# Interface edits in a minibinder against a putative pre-16S rRNA nuclease

Target, a putative pre-16S rRNA nuclease from Alphaproteobacteria: MPIFKPDEFLLNILPKKRVLGIDPGTKTLGIAVSNSDLTVASPIFTIQRKKLKSDLNQLLEVLKKYDITGIIIGWPLNMDGSIGPRCDSVRDFVKSLLEVIDIPILLQDERMSTMAIEKPMIKADLTRKKRNFRTDQLAACWILQTALDGLPKRM

Starting binder, 86 residues: QEEEFSEELVEDLLKLIRAIAELAKELASATSSSKNAEHFKAMAEFYSSFSPEDFKGFSAEELIRLFFFLLKQYRYLSYELKKLQQ

Folding the sequences together gives this model.
């Protein structure tokens, strides 16, 4: 219902407000934010995941702080375009999010934007996790920027 | 030899990251919108926080791909700055 294709997403967000990008992982949520013109993404921080309720509360504070009108979330399709366990996880996360806030959602195909960046974070996760939170934010920024570039031109 | 190549890639990546941070500082000063100024200031602070340790464990291929992504980020910010200077 509030999950839109790019043209519909743009029609359902408010002008001069920002859009949030989320790279949802098992251990972290990478967070990025757009400028009010929807042209440039910037990374802002990483939520260290604990319990879902706590994760969502932190996210709601971010939505308020940055005056967010819509959320773009990475959609981690398998390379052949099929839905896998990572997409199931994202779907469950989105369902839980929409239970606490009614906000437009765009699911951004991650296949092109996340392949190279994601590999080292997965491999290094168990031994270097504290040093990788910045690269989680870069991944979120990449996802958000790709989606911004894909939005219909100026309205 | 490969370790030295990766260290060179990390150095180049950090130079680019610092250039992005500087560009974000310029944008923060140039924009008349306090909301956009806060946005670019936060971006500058984030990119200024990187060190070589943040890229430990990255392969050369991964560092190169990250470099090109950040180059795109630099170009987006450069374009935004040009818009404000007109």

The site spans the target's strands and loop from Val33 to Phe45 and its helix from Arg134 to Asp149. The binder covers it with helices 2 and 3 and the loop between them. All structures and binding changes described here are computational predictions rather than experimental observations. Residues belong to the binder unless assigned to the target.

## Ser49→Trp + Phe55→His

With Ser49→Trp + Phe55→His, predicted binding is essentially unchanged, and the starting binder remains the current lead. In helix 2, Ser49 hydrogen-bonds to target Arg134, whereas tryptophan lies against it. Loop residue Phe55 grazes target Thr135, while histidine has no stable partner. The binder shifts, gaining a salt bridge to target Lys65 but losing other packing against target Arg134 and Leu138, so gains and losses may cancel.

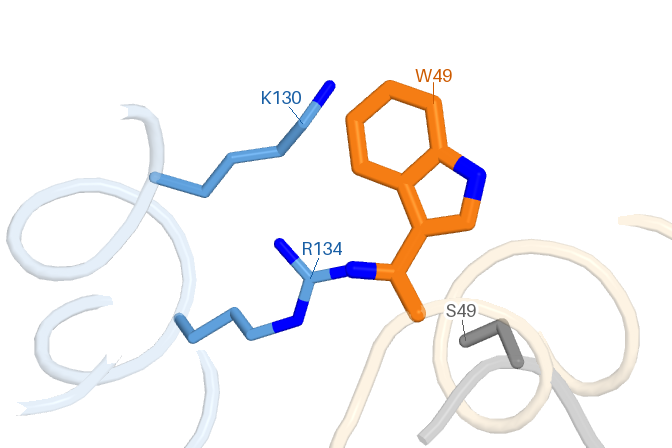
Ser49→Trp, with the old side chain in gray, the new one in orange, and target Lys130 and Arg134 in blue. Only one of the repeated predictions is pictured each time, with dashes for its possible hydrogen bonds; only those that persist from model to model count as bonds in the text.

## Phe69→His

Phe69→His is predicted to be damaging and is not kept. Phe69, in helix 3, rests on target Cys141 and Trp142. Histidine retains the tryptophan contact but exchanges the cysteine for target Gln145. This nonpolar patch probably suits a phenyl ring better than a smaller, polar imidazole.

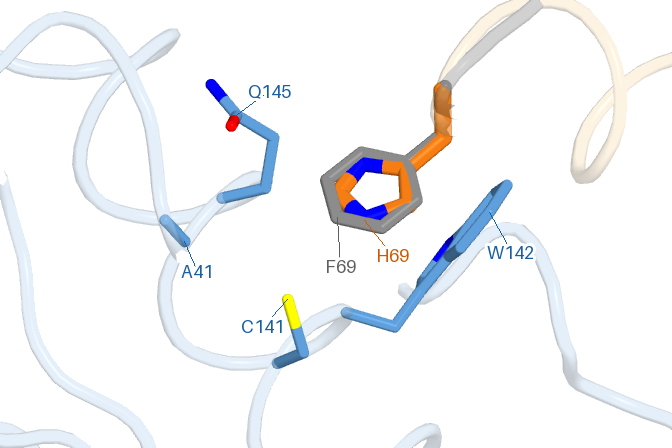
Phe69→His beside target Cys141, Trp142 and Gln145, with the old binder superposed on the new pose.

## His39→Ile

Computed binding goes up with His39→Ile, and this design becomes the current lead. His39, in helix 2, lies along target Val33, Ser34 and Asn35 and hydrogen-bonds to target Ser42. Isoleucine instead sits against target Arg18, Val33 and Tyr66. Nearby, Ala42 and Met43 gain packing against target Ile44 and Pro43, respectively, and Glu38 forms a salt bridge with target Lys65. A branched hydrophobic side chain appears to seat the helix well enough to outweigh the lost hydrogen bond.

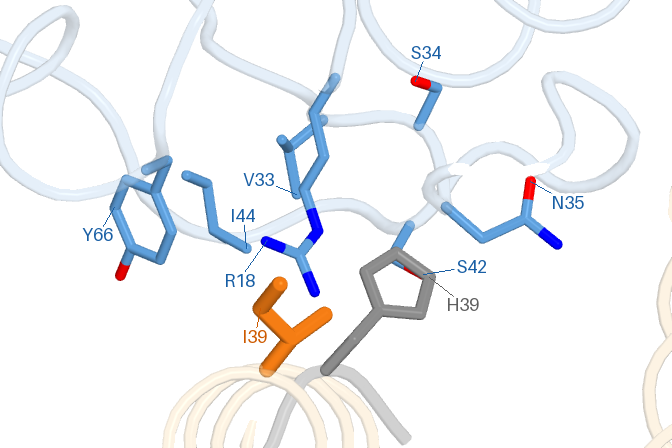
His39→Ile among target Arg18, Val33, Ser34, Asn35, Ser42 and Tyr66.

## Ala42→Arg

Ala42→Arg makes the modelled interaction stronger and is carried forward. Arginine keeps alanine's contact with target Ile44 and adds a hydrogen bond to target Tyr66, although it approaches the like charge of target Lys65. Ser33 and Lys35 also engage target Arg18, while helix 3 loses some packing. The benefit may come from pairing a long aliphatic stem with a hydrogen-bonding tip.

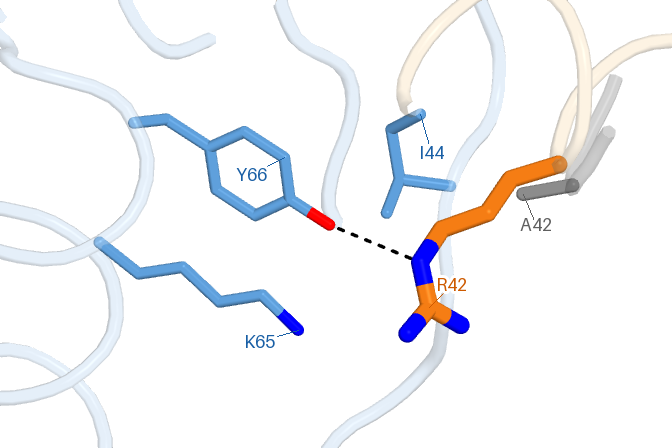
Ala42→Arg with target Ile44, Lys65 and Tyr66.

## Phe58→Ile + Leu77→Lys

Predicted binding is reduced by Phe58→Ile + Leu77→Lys, and both edits are dropped. Loop residue Phe58 leans on target Leu126, whereas isoleucine only brushes target Met121. In helix 3, Lys77 preserves leucine's packing against target Val40 and adds a hydrogen bond to target Ser42. Poorer loop packing or a charge beside the valine could be responsible, but the pair does not separate them.

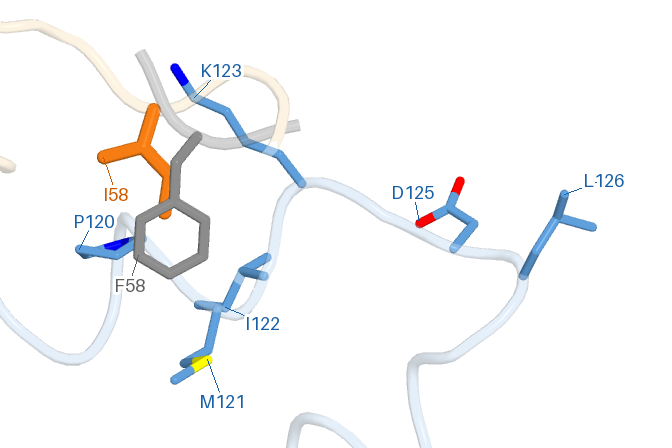
Phe58→Ile near target Pro120, Met121, Ile122 and Leu126.

## Arg65→Lys + Phe68→Asn

Computed binding goes down with Arg65→Lys + Phe68→Asn, so the current lead stands. In helix 3, Arg65 spans target Met115, Ile117 and Met121, of which lysine reaches only Ile117. Phe68 also meets target Met115, a contact that asparagine lacks. Reduced cover of this hydrophobic surface is a plausible cause, though neither edit can be blamed alone.

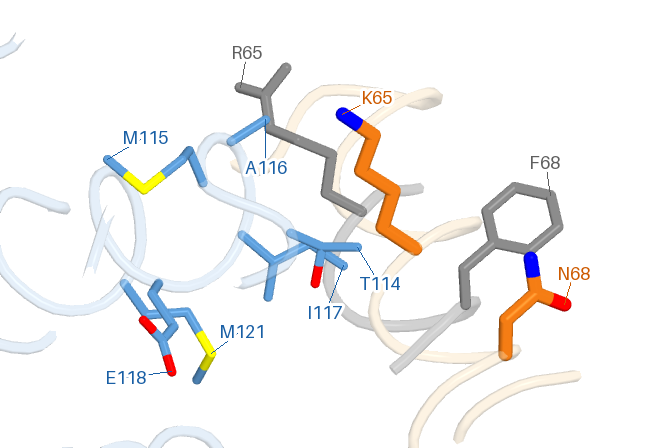
Arg65→Lys + Phe68→Asn with target Met115, Ile117 and Met121.

## Asp54→Arg + Glu61→Asp

Asp54→Arg + Glu61→Asp is predicted to be tolerated, but is not adopted. Loop residue Asp54 packs and forms a salt bridge with target Arg134, and arginine makes no lasting contact. Position 61, in helix 3, merely skims target Met121 before the edit and target Pro120 after it. The salt bridge seems to contribute little, perhaps because water competes for both charges.

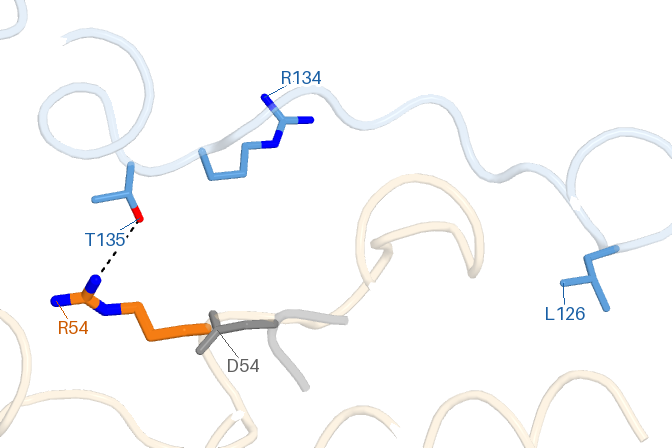
Asp54→Arg with target Leu126, Arg134 and Thr135.

## Arg42→Ile + Lys56→Tyr

The modelled interaction gets weaker with Arg42→Ile + Lys56→Tyr, and the design is set aside. Isoleucine still touches target Ile44 but cannot hydrogen-bond to target Tyr66, and Ser33 and Lys35 release target Arg18. In the loop, Tyr56 loses lysine's glancing contact with target Lys129. The result suggests that hydrophobic packing alone does not replace Arg42, although the loop edit may contribute.

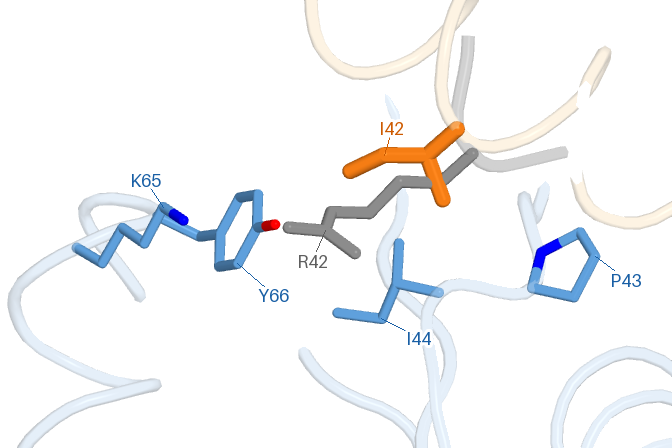
Arg42→Ile with target Pro43, Ile44, Lys65 and Tyr66.

## Tyr47→Arg + Lys72→Gln

Tyr47→Arg + Lys72→Gln is predicted to be severely damaging and is discarded. In the current lead, Tyr47 of helix 2 nestles against target Pro43 and Leu138, and Lys72 of helix 3 forms a salt bridge with target Asp149. The edited binder cannot be placed reliably, so its contacts are unknown. Introducing a charge at a hydrophobic site, removing the ion pair, or both could explain the loss.

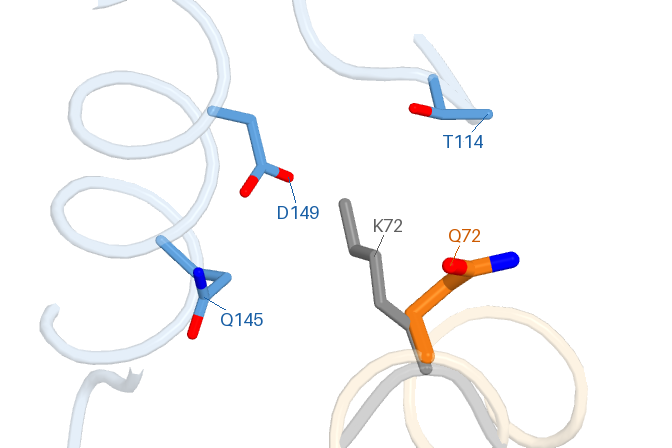
Lys72→Gln near target Thr114, Gln145 and Asp149, with the variant superposed on the earlier pose.

## Phe46→Val + Leu66→Ile

Phe46→Val + Leu66→Ile is predicted to be advantageous, and both edits enter the current lead. Phe46, in helix 2, contacts target Pro43, Arg134, Gln137 and Leu138; valine fits against target Pro43, Ile44 and Gln137. Position 66, in helix 3, stays marginal, moving from target Ile122 and Leu138 to target Trp142. Arg42 now hydrogen-bonds to the backbone of target Ile44 instead of target Tyr66, and no longer lies close to target Lys65. A smaller residue at 46 may let helix 2 settle against the strand, but its effect is not isolated.

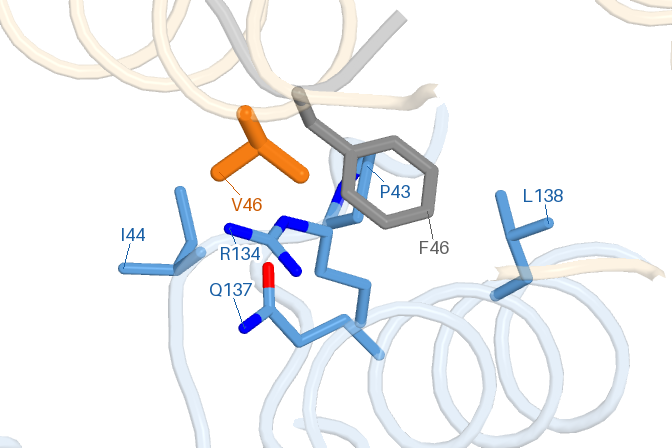
Phe46→Val among target Pro43, Ile44, Arg134, Gln137 and Leu138.

## Val46→Ala + Phe69→Met

With Val46→Ala + Phe69→Met, computed binding goes down, and neither edit is retained. Alanine scarcely reaches target Pro43, Ile44 and Gln137, which valine covers. Methionine keeps the contact with target Trp142 but loses target Cys141, as histidine does. Arg42 also loses its hydrogen bond to the target backbone. Either edited site may now be underfilled.

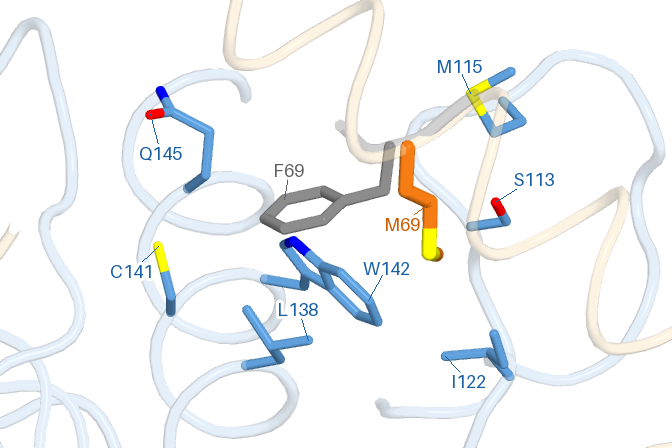
Phe69→Met beside target Leu138, Cys141, Trp142 and Gln145.

## Phe68→Trp

Phe68→Trp leaves predicted binding about the same, and phenylalanine stays. In the current lead's pose, neither ring makes a persistent target contact, so the added aromatic surface probably goes unused.

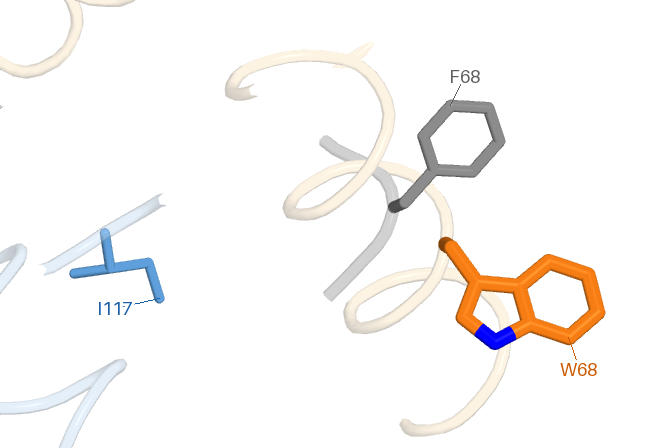
Phe68→Trp near target Ile117.

## Ser49→Glu

Ser49→Glu weakens the modelled interaction and is not kept. Serine engages target Arg134 through packing and through backbone and side-chain hydrogen bonds. Glutamate replaces the side-chain bond with a salt bridge and keeps the rest. However, the binder shifts, and Ser33 and Lys35 lose contacts with target Arg18 and Lys65. The local ion pair may not repay these distant losses.

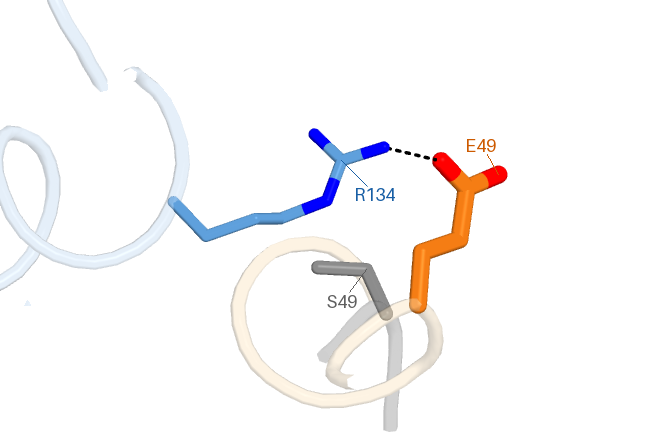
Ser49→Glu with target Arg134.

## Phe55→Asn

Predicted binding is sharply reduced by Phe55→Asn, leaving the current lead in place. Phenylalanine only grazes target Thr135, and asparagine has no steady partner, so direct contacts do not explain so large an effect. Elsewhere, hydrogen bonds from Arg42 to target Ile44 and from Ser49 to target Arg134 disappear. Since histidine is tolerated here alongside Trp49, a ring at 55 may support the binder's own loop.

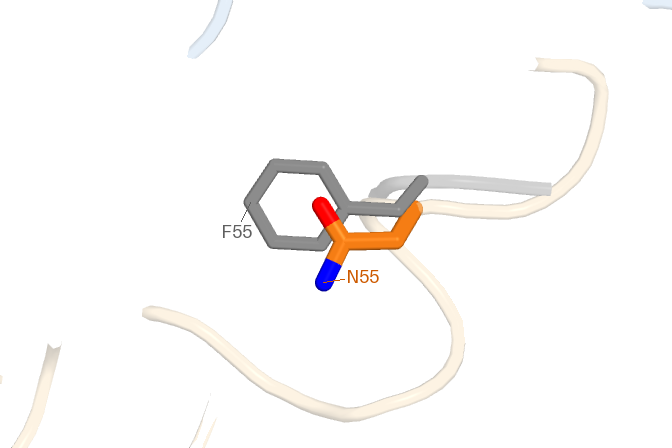
Phe55→Asn, with the old binder superposed on the new pose and no target residue near enough to draw.

## Glu61→Ile + Arg65→Lys

Computed binding holds roughly steady with Glu61→Ile + Arg65→Lys, which is not carried forward. Neither residue at 61 engages the target consistently. Arg65 lies against target Ile117 and Pro120 and hydrogen-bonds to the former's backbone, whereas lysine just brushes target Trp142. Phe58 gains packing against target Thr135. Arginine thus appears dispensable, hinting that Phe68→Asn matters more in the earlier pair, although the contacts differ between those leads.

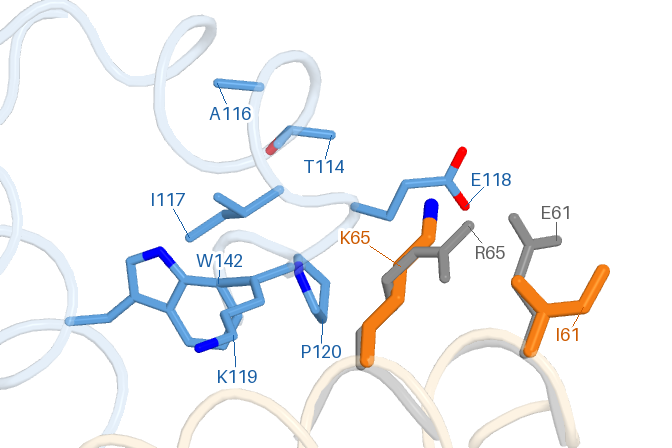
Glu61→Ile + Arg65→Lys with target Ile117, Pro120 and Trp142.

## The resulting design

The best design carries His39→Ile + Ala42→Arg + Phe46→Val + Leu66→Ile. Its predicted binding is greatly improved over the start, and its interface is modelled with confidence.

Final binder: QEEEFSEELVEDLLKLIRAIAELAKELASATSSSKNAEIFKRMAEVYSSFSPEDFKGFSAEELIRIFFFLLKQYRYLSYELKKLQQ

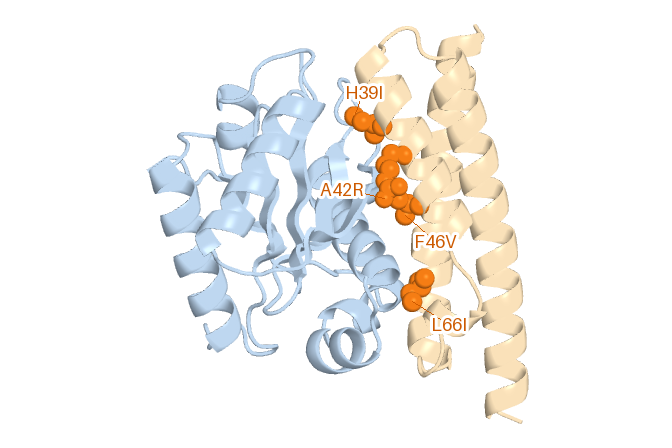
The final complex, with the target pale blue, the binder pale orange and the side chains that differ from the start as orange spheres.

## What the predictions favor

Along helix 2, the predictions favor a branched hydrophobic residue at 39 against target Val33 and Tyr66, and arginine at 42 to pack and hydrogen-bond at target Ile44. Paired edits also support a medium-sized nonpolar residue at 46 and retention of Tyr47 against target Pro43 and Leu138, together with Lys72 opposite target Asp149. Serine suits position 49 beside target Arg134, and phenylalanine suits position 69 on target Cys141 and Trp142.

Positions 54, 61 and 65 accept some change, and 68 accepts a larger aromatic ring. The predictions argue against asparagine in place of the ring at 55, histidine at 69 and glutamate at 49. Less certainly, because the edits come in pairs, they also disfavor alanine at 46, methionine at 69, loss of the rings at 58 and 68, and positive charges at 47 and 77, where the target surface is hydrophobic.